# Reading a nanobody interface on ribonuclease VapC

The surface this nanobody covers on the bacterial ribonuclease VapC is made of helices and their adjoining loops. It mixes aromatic side chains, which offer nonpolar packing, with aspartates, a serine and a histidine, which offer hydrogen bonds.

Target sequence: MILDTNALSAFVDGDVAVGDILRRESRAALPVIVLGEFRYGIAMSRHRSDYEGWLERHLPAFDILTVTEDTAVVYAALRVALKKAAQPIPANDAWIAALALEHRLPVLSRDEHFDVVRGVRRRGW

Starting nanobody: QVQLVESGGGSVQAGGSLRLSCVASGDTSSIHAMGWFRQAPGKEREGVAALSELFGNTYYADSVKGRFTVSLDNAKNTVYLQMNSLKPEDTALYYCAARGLGGGSILGPEGYKYWGQGTQVTVSA

Predicted complex (target, then binder):
């Protein structure tokens, strides 16, 4: 199960539905792009040290998915398909979708942008 | 120490609106989220709405979705609950509460450390 940024932020908030989904998964994965967005939000927060402590405790339980040359092949193909369909999505969402296709994992997200990407399975909550 | 003071309660007819306010004072540096809870006579206190500060996520009980809106004025350290389309079953003592990170569900009262005294909302048929 890949978490996007809105799923990770809900998990930090103690959302029961997200917590239940993740307890049923053998492993959860974080794209490095999602971690970057989350750390940027933390850096802007007056509560930075608390959130950094939270990450230190929880990050080891996640598989961190990096962007590679293989990811770039998948990204380019899905971007072409979205352009031909006139359904562009934000660049960070496209990278997350590329990782989901590459690793054949569903994406836990409330962002319906993923629904327009062929082959990506989105799970809401 | 954090002090929470609610206001804006009162009596209205079904279909009416009220806006509750909660002013936070003291050392708010550890507050991650603020929420509204309610308790009718003979019932357990239940979560109504909450707002987290990191990404501004909002949370609502199913019974109030589409009718109630939680918002925050950072400049005044004030959280609001706009209650529209009020029903007799919304009659309760409404509490403002605040919490740090952790502590379970954001709509669960058990994670909240600071509580206001409550403000009464009465909705007549």

All structures and binding outcomes here come from computation, and none has been measured.

At the start, the binder's CDR1 loop hydrogen-bonds to target D13, H47 and Y51. In CDR2, binder S52, N57 and Y59 converge on target D13, while binder L54 and F55 lie against target F38 and its neighbors. CDR3 rests L101 on target D50 and Y51, and I106 on target D13. Each step mutates the working design, the best nanobody so far, and is compared with it.

## Step 1: S30D+S105I

What happens when a CDR1 serine becomes aspartate and a CDR3 serine becomes isoleucine?

Prediction: The pair is computed to be strongly favorable. Binder S105 only grazes target G14 and V16, whereas I105 packs against V16, a natural partner for a branched hydrocarbon. Binder D30 stays at the margin, near target H47 and D50. The new packing is the likelier cause, though this step cannot separate the mutations. Both enter the working design.

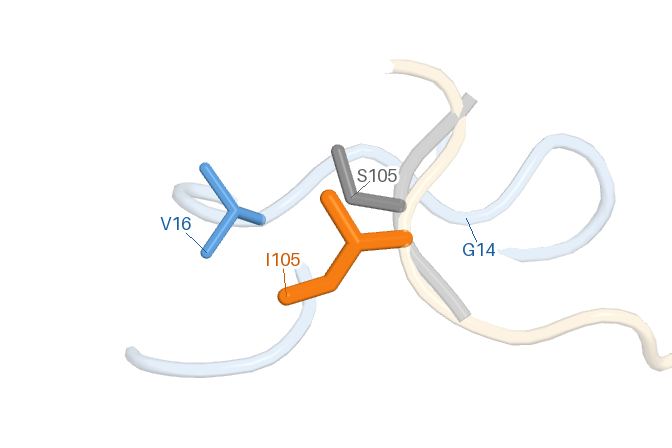
S105I beside target G14 and V16, with the old side chain in gray, the new one in orange and target residues in blue. Throughout, dashed lines are the polar contacts of just the one model drawn; the description keeps to bonds found in a majority of the models.

## Step 2: F55Q

How does glutamine compare with phenylalanine at this CDR2 position?

Prediction: Predicted binding is greatly reduced. The binder's ring lies against target S9, V12, F38 and Y51, while glutamine merely brushes target T5, N6 and S9. Binder E53 gains hydrogen bonds but loses its salt bridge to target R46. A flexible polar amide probably cannot replace a ring on this partly aromatic surface, and F55 stays.

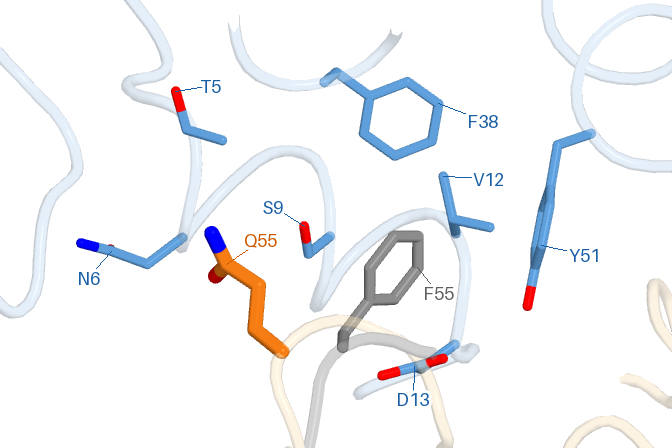
F55Q among target residues including S9, V12, F38 and Y51.

## Step 3: G104T

What follows from giving this CDR3 glycine a threonine side chain?

Prediction: The mutation is computed to be unfavorable. Either residue only skims target D13 and G14, so the contacts do not explain the result. Glycine may allow a loop shape that larger residues resist. The working design keeps G104.

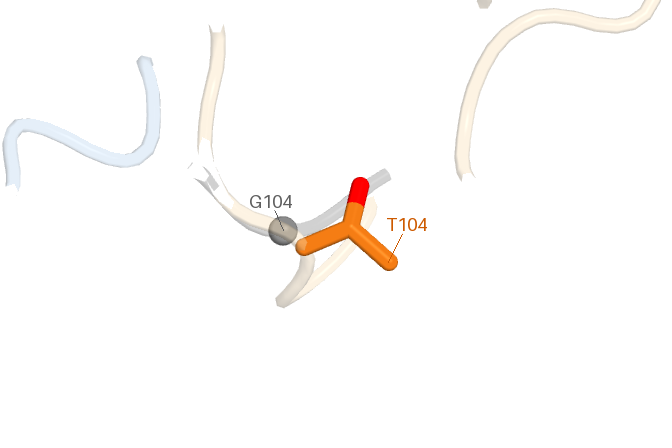
G104T, with no target residue near enough to be drawn.

## Step 4: D30S

Does it matter if position 30 in CDR1 returns to serine?

Prediction: Predicted binding is essentially unchanged. Serine keeps the faint contact with target H47 and gives up an equally faint one with target D50. Since this variant differs from the start only by S105I, that mutation accounts for the gain in step 1. The working design continues with D30.

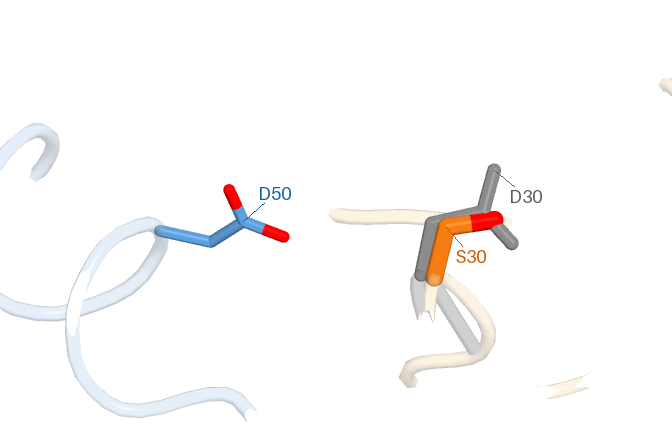
D30S near target D50.

## Step 5: F55Y+R99P

What do a tyrosine in CDR2 and a proline in CDR3 do together?

Prediction: They are computed to be strongly unfavorable. Beforehand, binder F55 sits against target F38 and Y51, among others, and binder R99 lightly touches target D13. The variant cannot be placed reliably, so its contacts are unknown. The added hydroxyl might crowd the site, or proline might distort CDR3. Neither mutation is kept.

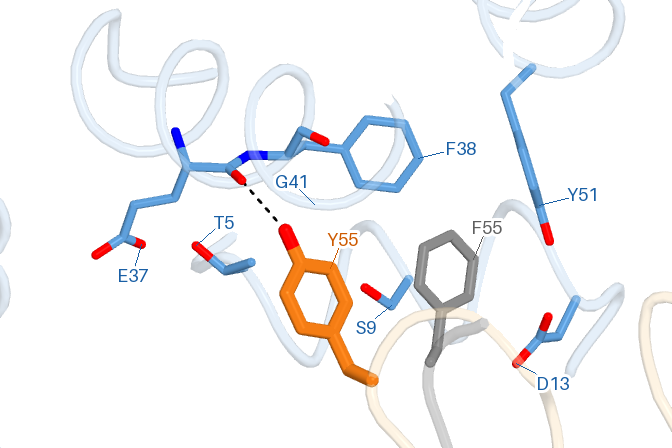
F55Y with target residues including S9, E37, F38 and Y51.

## Step 6: L101F

What is the effect of exchanging this CDR3 leucine for an aromatic ring?

Prediction: Predicted binding is improved. Binder F101 keeps leucine's packing against target D50 and Y51 and also reaches target V12 and W54. The broader ring plausibly covers more of this largely nonpolar patch. Polar contacts shift too: binder E53 gains hydrogen bonds to target S45 and Y51, while binder H32 loses its bond to target D13. F101 joins the working design.

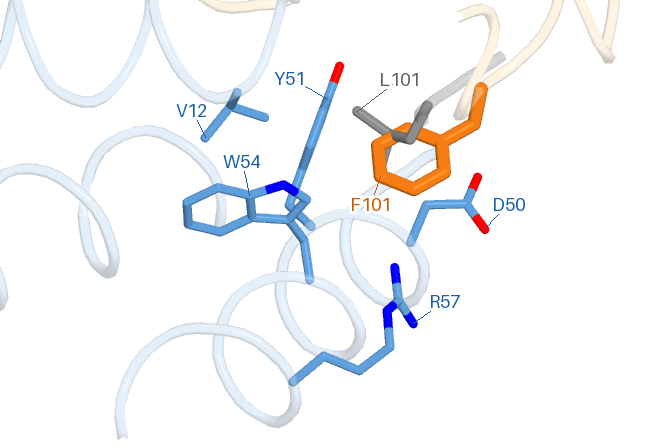
L101F with target V12, D50, Y51, W54 and R57.

## Step 7: I106V

How does the design respond when this CDR3 isoleucine is shortened by one carbon?

Prediction: Predicted binding is sharply reduced. Binder I106 packs against target G14 and shares a backbone hydrogen bond with it. Valine bonds to the backbone of both target D13 and G14, and its packing moves to D13. Meanwhile, binder L54 leaves target S9, V12 and D13 for G41 and I42. That wider shift may matter, but the local contacts do not explain so large a loss. I106 remains.

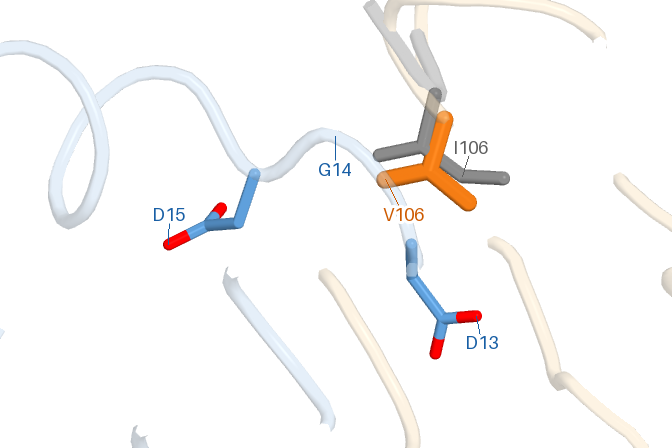
I106V beside target D13, G14 and D15.

## Step 8: F55V+I105D

What comes of putting valine in CDR2 and aspartate in CDR3?

Prediction: The combination is computed to be highly unfavorable. Binder F55 now spans target S9, F38, G41 and I42, whereas valine holds no lasting contact. Binder D105 still meets target V16, but sets a charge against a hydrocarbon. Short reach and mismatched chemistry could each contribute, and both mutations are dropped.

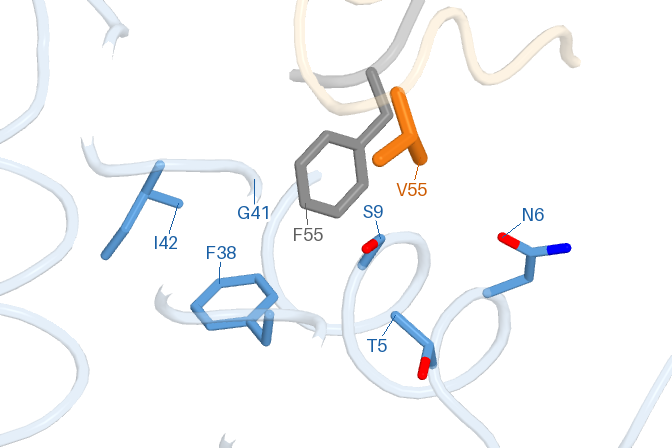
F55V with target residues including S9, F38, G41 and I42.

## Step 9: S52K+F55K

How does CDR2 fare with two lysines?

Prediction: Predicted binding is greatly reduced. In the working design, binder S52 hydrogen-bonds to target D13 and binder F55 covers the patch around target F38. No dependable arrangement emerges for the variant. Although lysine can pair with aspartate, it may be too long for the serine's place, and its charge may suit the ring's site poorly. The working design stands.

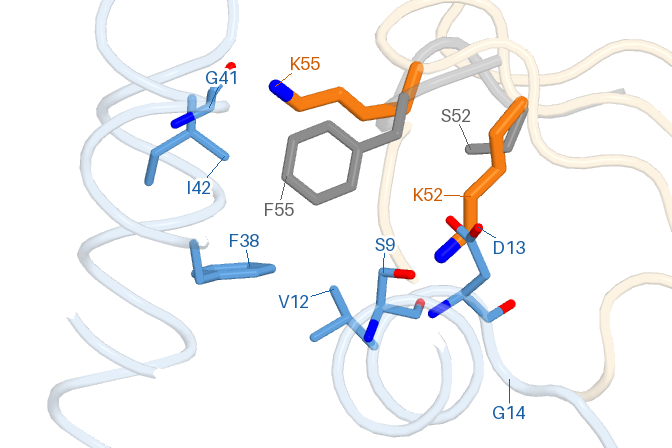
S52K+F55K laid onto the earlier design's pose, with target residues including S9, D13, F38 and I42.

## Step 10: L54P+N57L

How does CDR2 fare with a proline at 54 and a leucine at 57?

Prediction: The pair is computed to be favorable. Binder L54 lies against target S9, V12, D13, F38 and Y51, while proline settles on target S45 and Y51. Binder position 57 trades hydrogen bonds to target S9 and D13 for packing against target N6, S9 and A10. Binder F55 also extends to target T5 and Y51.

Proline may steady the loop, and leucine may fit the helix face without the cost of stripping water from an amide. Their separate shares are unknown, and both are carried forward.

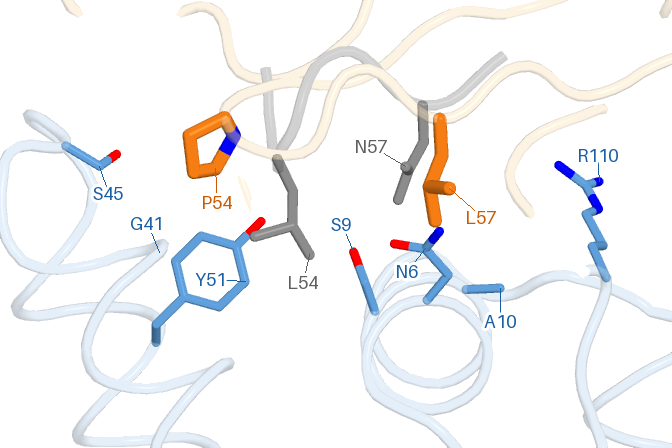
L54P+N57L with target residues including N6, S9, A10, S45 and Y51.

## Step 11: S29D+S52K

What if one serine in CDR1 turns acidic and another in CDR2 turns basic?

Prediction: Predicted binding is much reduced. Binder S29 sits at the fringe by target R46 and H47, and binder S52 bonds to target D13. The variant's position on the target is uncertain. S52K is shared with step 9, which suggests that lysine fits poorly there, but neither step tests it alone. Both serines stay.

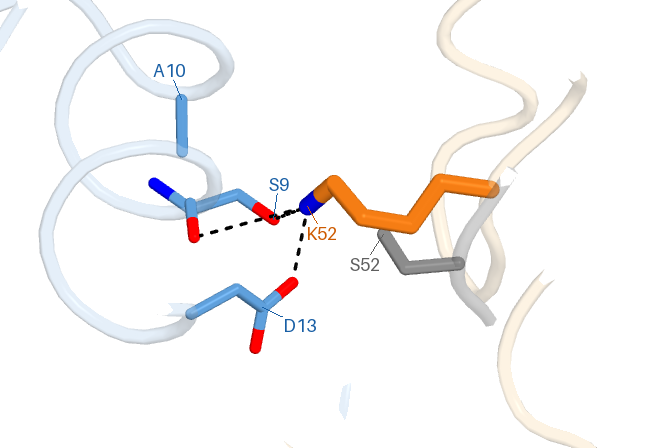
S52K near target S9, A10 and D13.

## Step 12: F55G

What happens with glycine at position 55 of CDR2?

Prediction: The mutation is computed to be strongly unfavorable. The binder's ring contacts target T5, S9, F38, G41, I42 and Y51, and glycine maintains none of this. Binder L57 also loses target N6. As with glutamine, the likely cost is leaving a broad packing surface uncovered. F55 is retained.

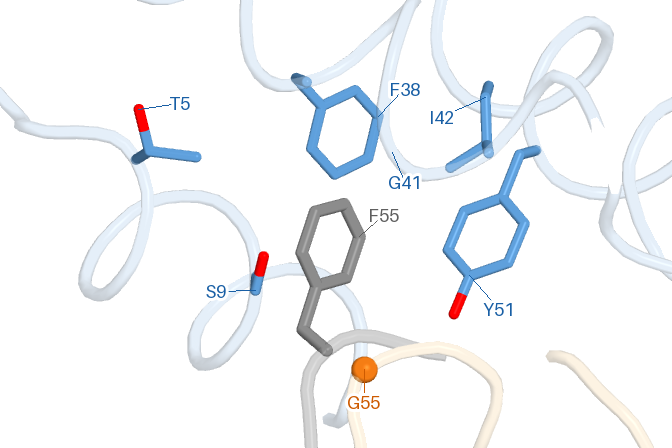
F55G with target T5, S9, F38, G41, I42 and Y51.

## Step 13: F101P

What does proline do at position 101 of CDR3?

Prediction: Predicted binding is reduced by a wide margin. Proline rests on target H47 and D50, giving up the phenylalanine's contacts with target V12, Y51 and W54. Binder F55 loses target Y51 as well. Proline's compact ring probably falls short of the aromatic patch and may also bend the loop. The working design keeps F101.

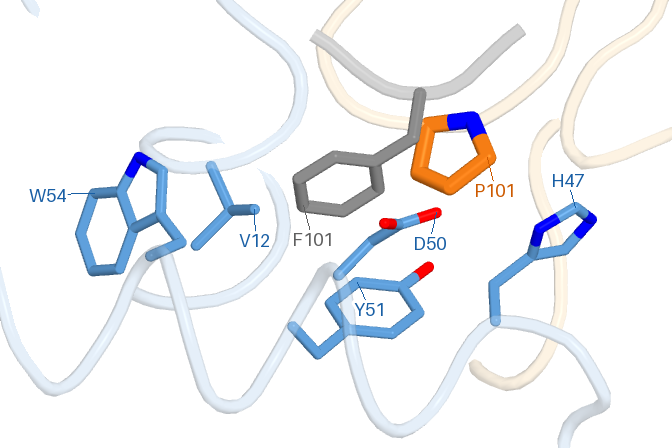
F101P with target V12, H47, D50, Y51 and W54.

## Step 14: G104F+I106V

What results from enlarging one CDR3 residue while trimming another?

Prediction: Together they are computed to be unfavorable. Binder F104, like glycine, hardly meets target D13 and G14. Binder V106 preserves the backbone hydrogen bonds to both but stops packing against G14. The added ring finds no new partner, though this step alone cannot assign the loss to either mutation. Neither is adopted.

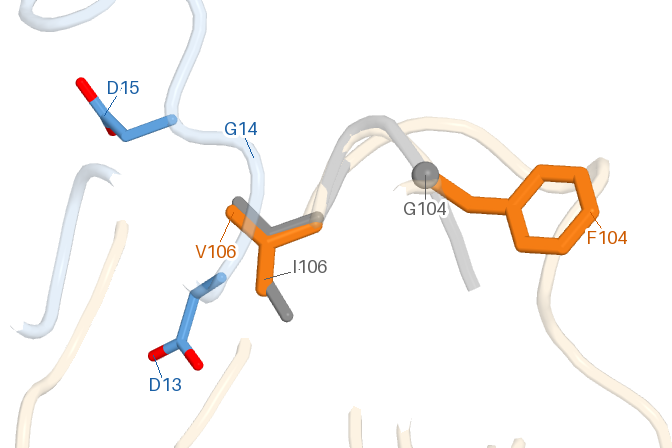
G104F+I106V beside target D13, G14 and D15.

## Step 15: F101S

How does a small polar serine compare with this CDR3 phenylalanine?

Prediction: Predicted binding is severely reduced. The variant yields no trustworthy structure of the complex, so new contacts cannot be described. Serine presumably lacks the size and nonpolar surface with which binder F101 covers target V12, D50, Y51 and W54. The mutation is set aside.

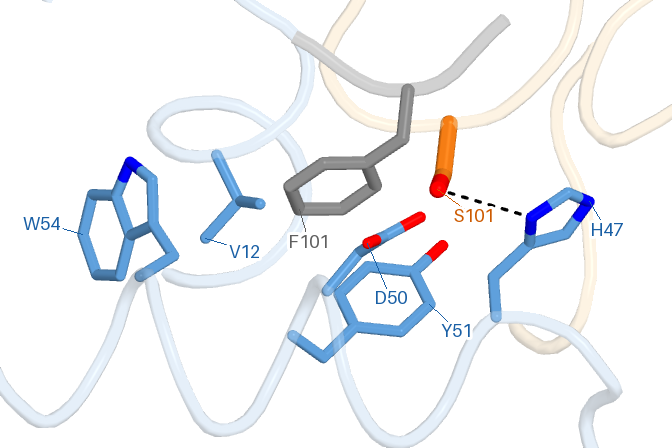
F101S with target V12, H47, D50, Y51 and W54.

## Step 16: F101L

What if position 101 goes back to leucine, now that CDR2 has changed?

Prediction: The reversal is computed to be strongly unfavorable. Leucine holds target D50 and Y51 but loses V12 and W54. Binder H32 regains its hydrogen bond to target D13, while binder F55 parts from target Y51. Together with step 6, this suggests that the site calls for the ring's reach as well as hydrophobicity. F101 stays.

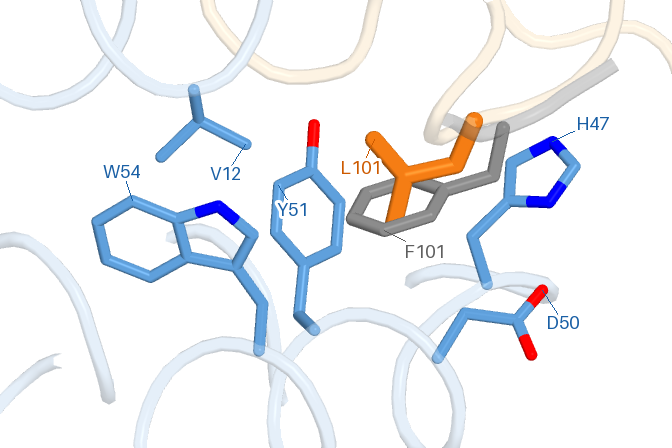
F101L with target V12, H47, D50, Y51 and W54.

## Step 17: I106V

What does this CDR3 valine do by itself in the present working design?

Prediction: Predicted binding is about unchanged. Valine keeps the backbone hydrogen bonds to target D13 and G14 and loses packing against G14, while binder I31 gains a backbone hydrogen bond to target R46. The contrast with step 7 suggests that the cost depends on the rest of the interface, here altered by L54P+N57L. The result also points to G104F as the source of the loss in step 14. I106 is kept.

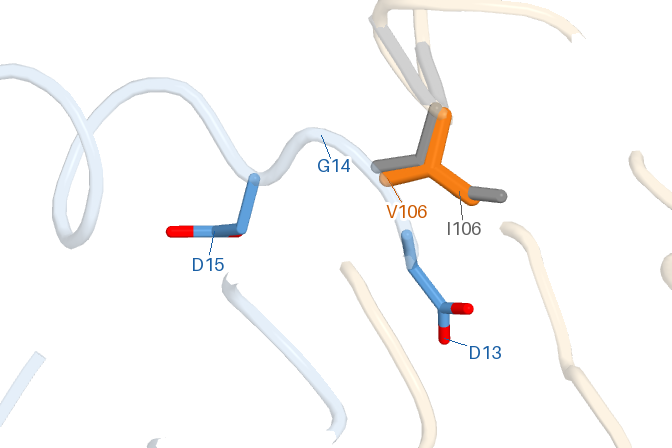
I106V next to target D13, G14 and D15.

## The resulting design: S30D+L54P+N57L+L101F+S105I

The best design overall is the one from step 10. Its predicted binding is greatly improved over the start, and its interface is modelled with confidence.

Final nanobody: QVQLVESGGGSVQAGGSLRLSCVASGDTSDIHAMGWFRQAPGKEREGVAALSEPFGLTYYADSVKGRFTVSLDNAKNTVYLQMNSLKPEDTALYYCAARGFGGGIILGPEGYKYWGQGTQVTVSA

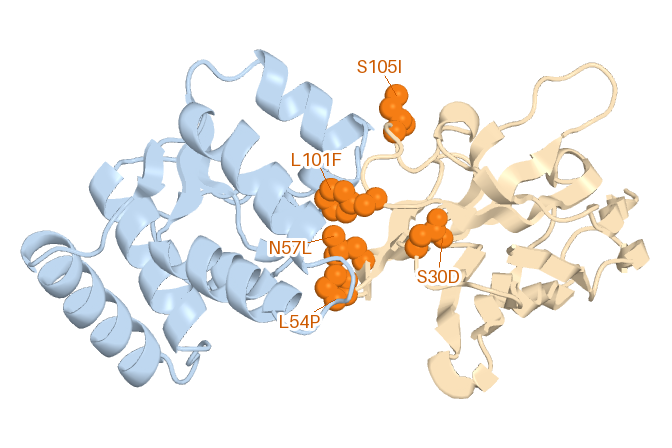
The whole final complex, with the target in pale blue, the binder in pale orange and side chains that differ from the start as orange spheres.

## What does VapC want from a binder?

The predictions favor phenylalanine at binder positions 55 and 101. The first covers the surface around target F38, G41 and I42, the second reaches target V12 and W54, and both meet target Y51. They also favor a nonpolar isoleucine at binder 105 against target V16, and binder P54 with L57, as a pair, in CDR2.

Around this packing, the favored design holds target D13 through hydrogen bonds from binder S52, Y59 and R99, and pairs the backbone of binder I106 with target D13 and G14. Isoleucine is the safer choice at 106, since valine is tolerated in only one of the two backgrounds tried. Binder 104 does best as glycine, while the peripheral position 30 accepts serine or aspartate.

The predictions argue against smaller or polar replacements for either phenylalanine, including even leucine at 101. They also disfavor variants carrying S52K, F55Y, R99P, I105D or S29D, though each of these appears only alongside another mutation and its own cost remains uncertain.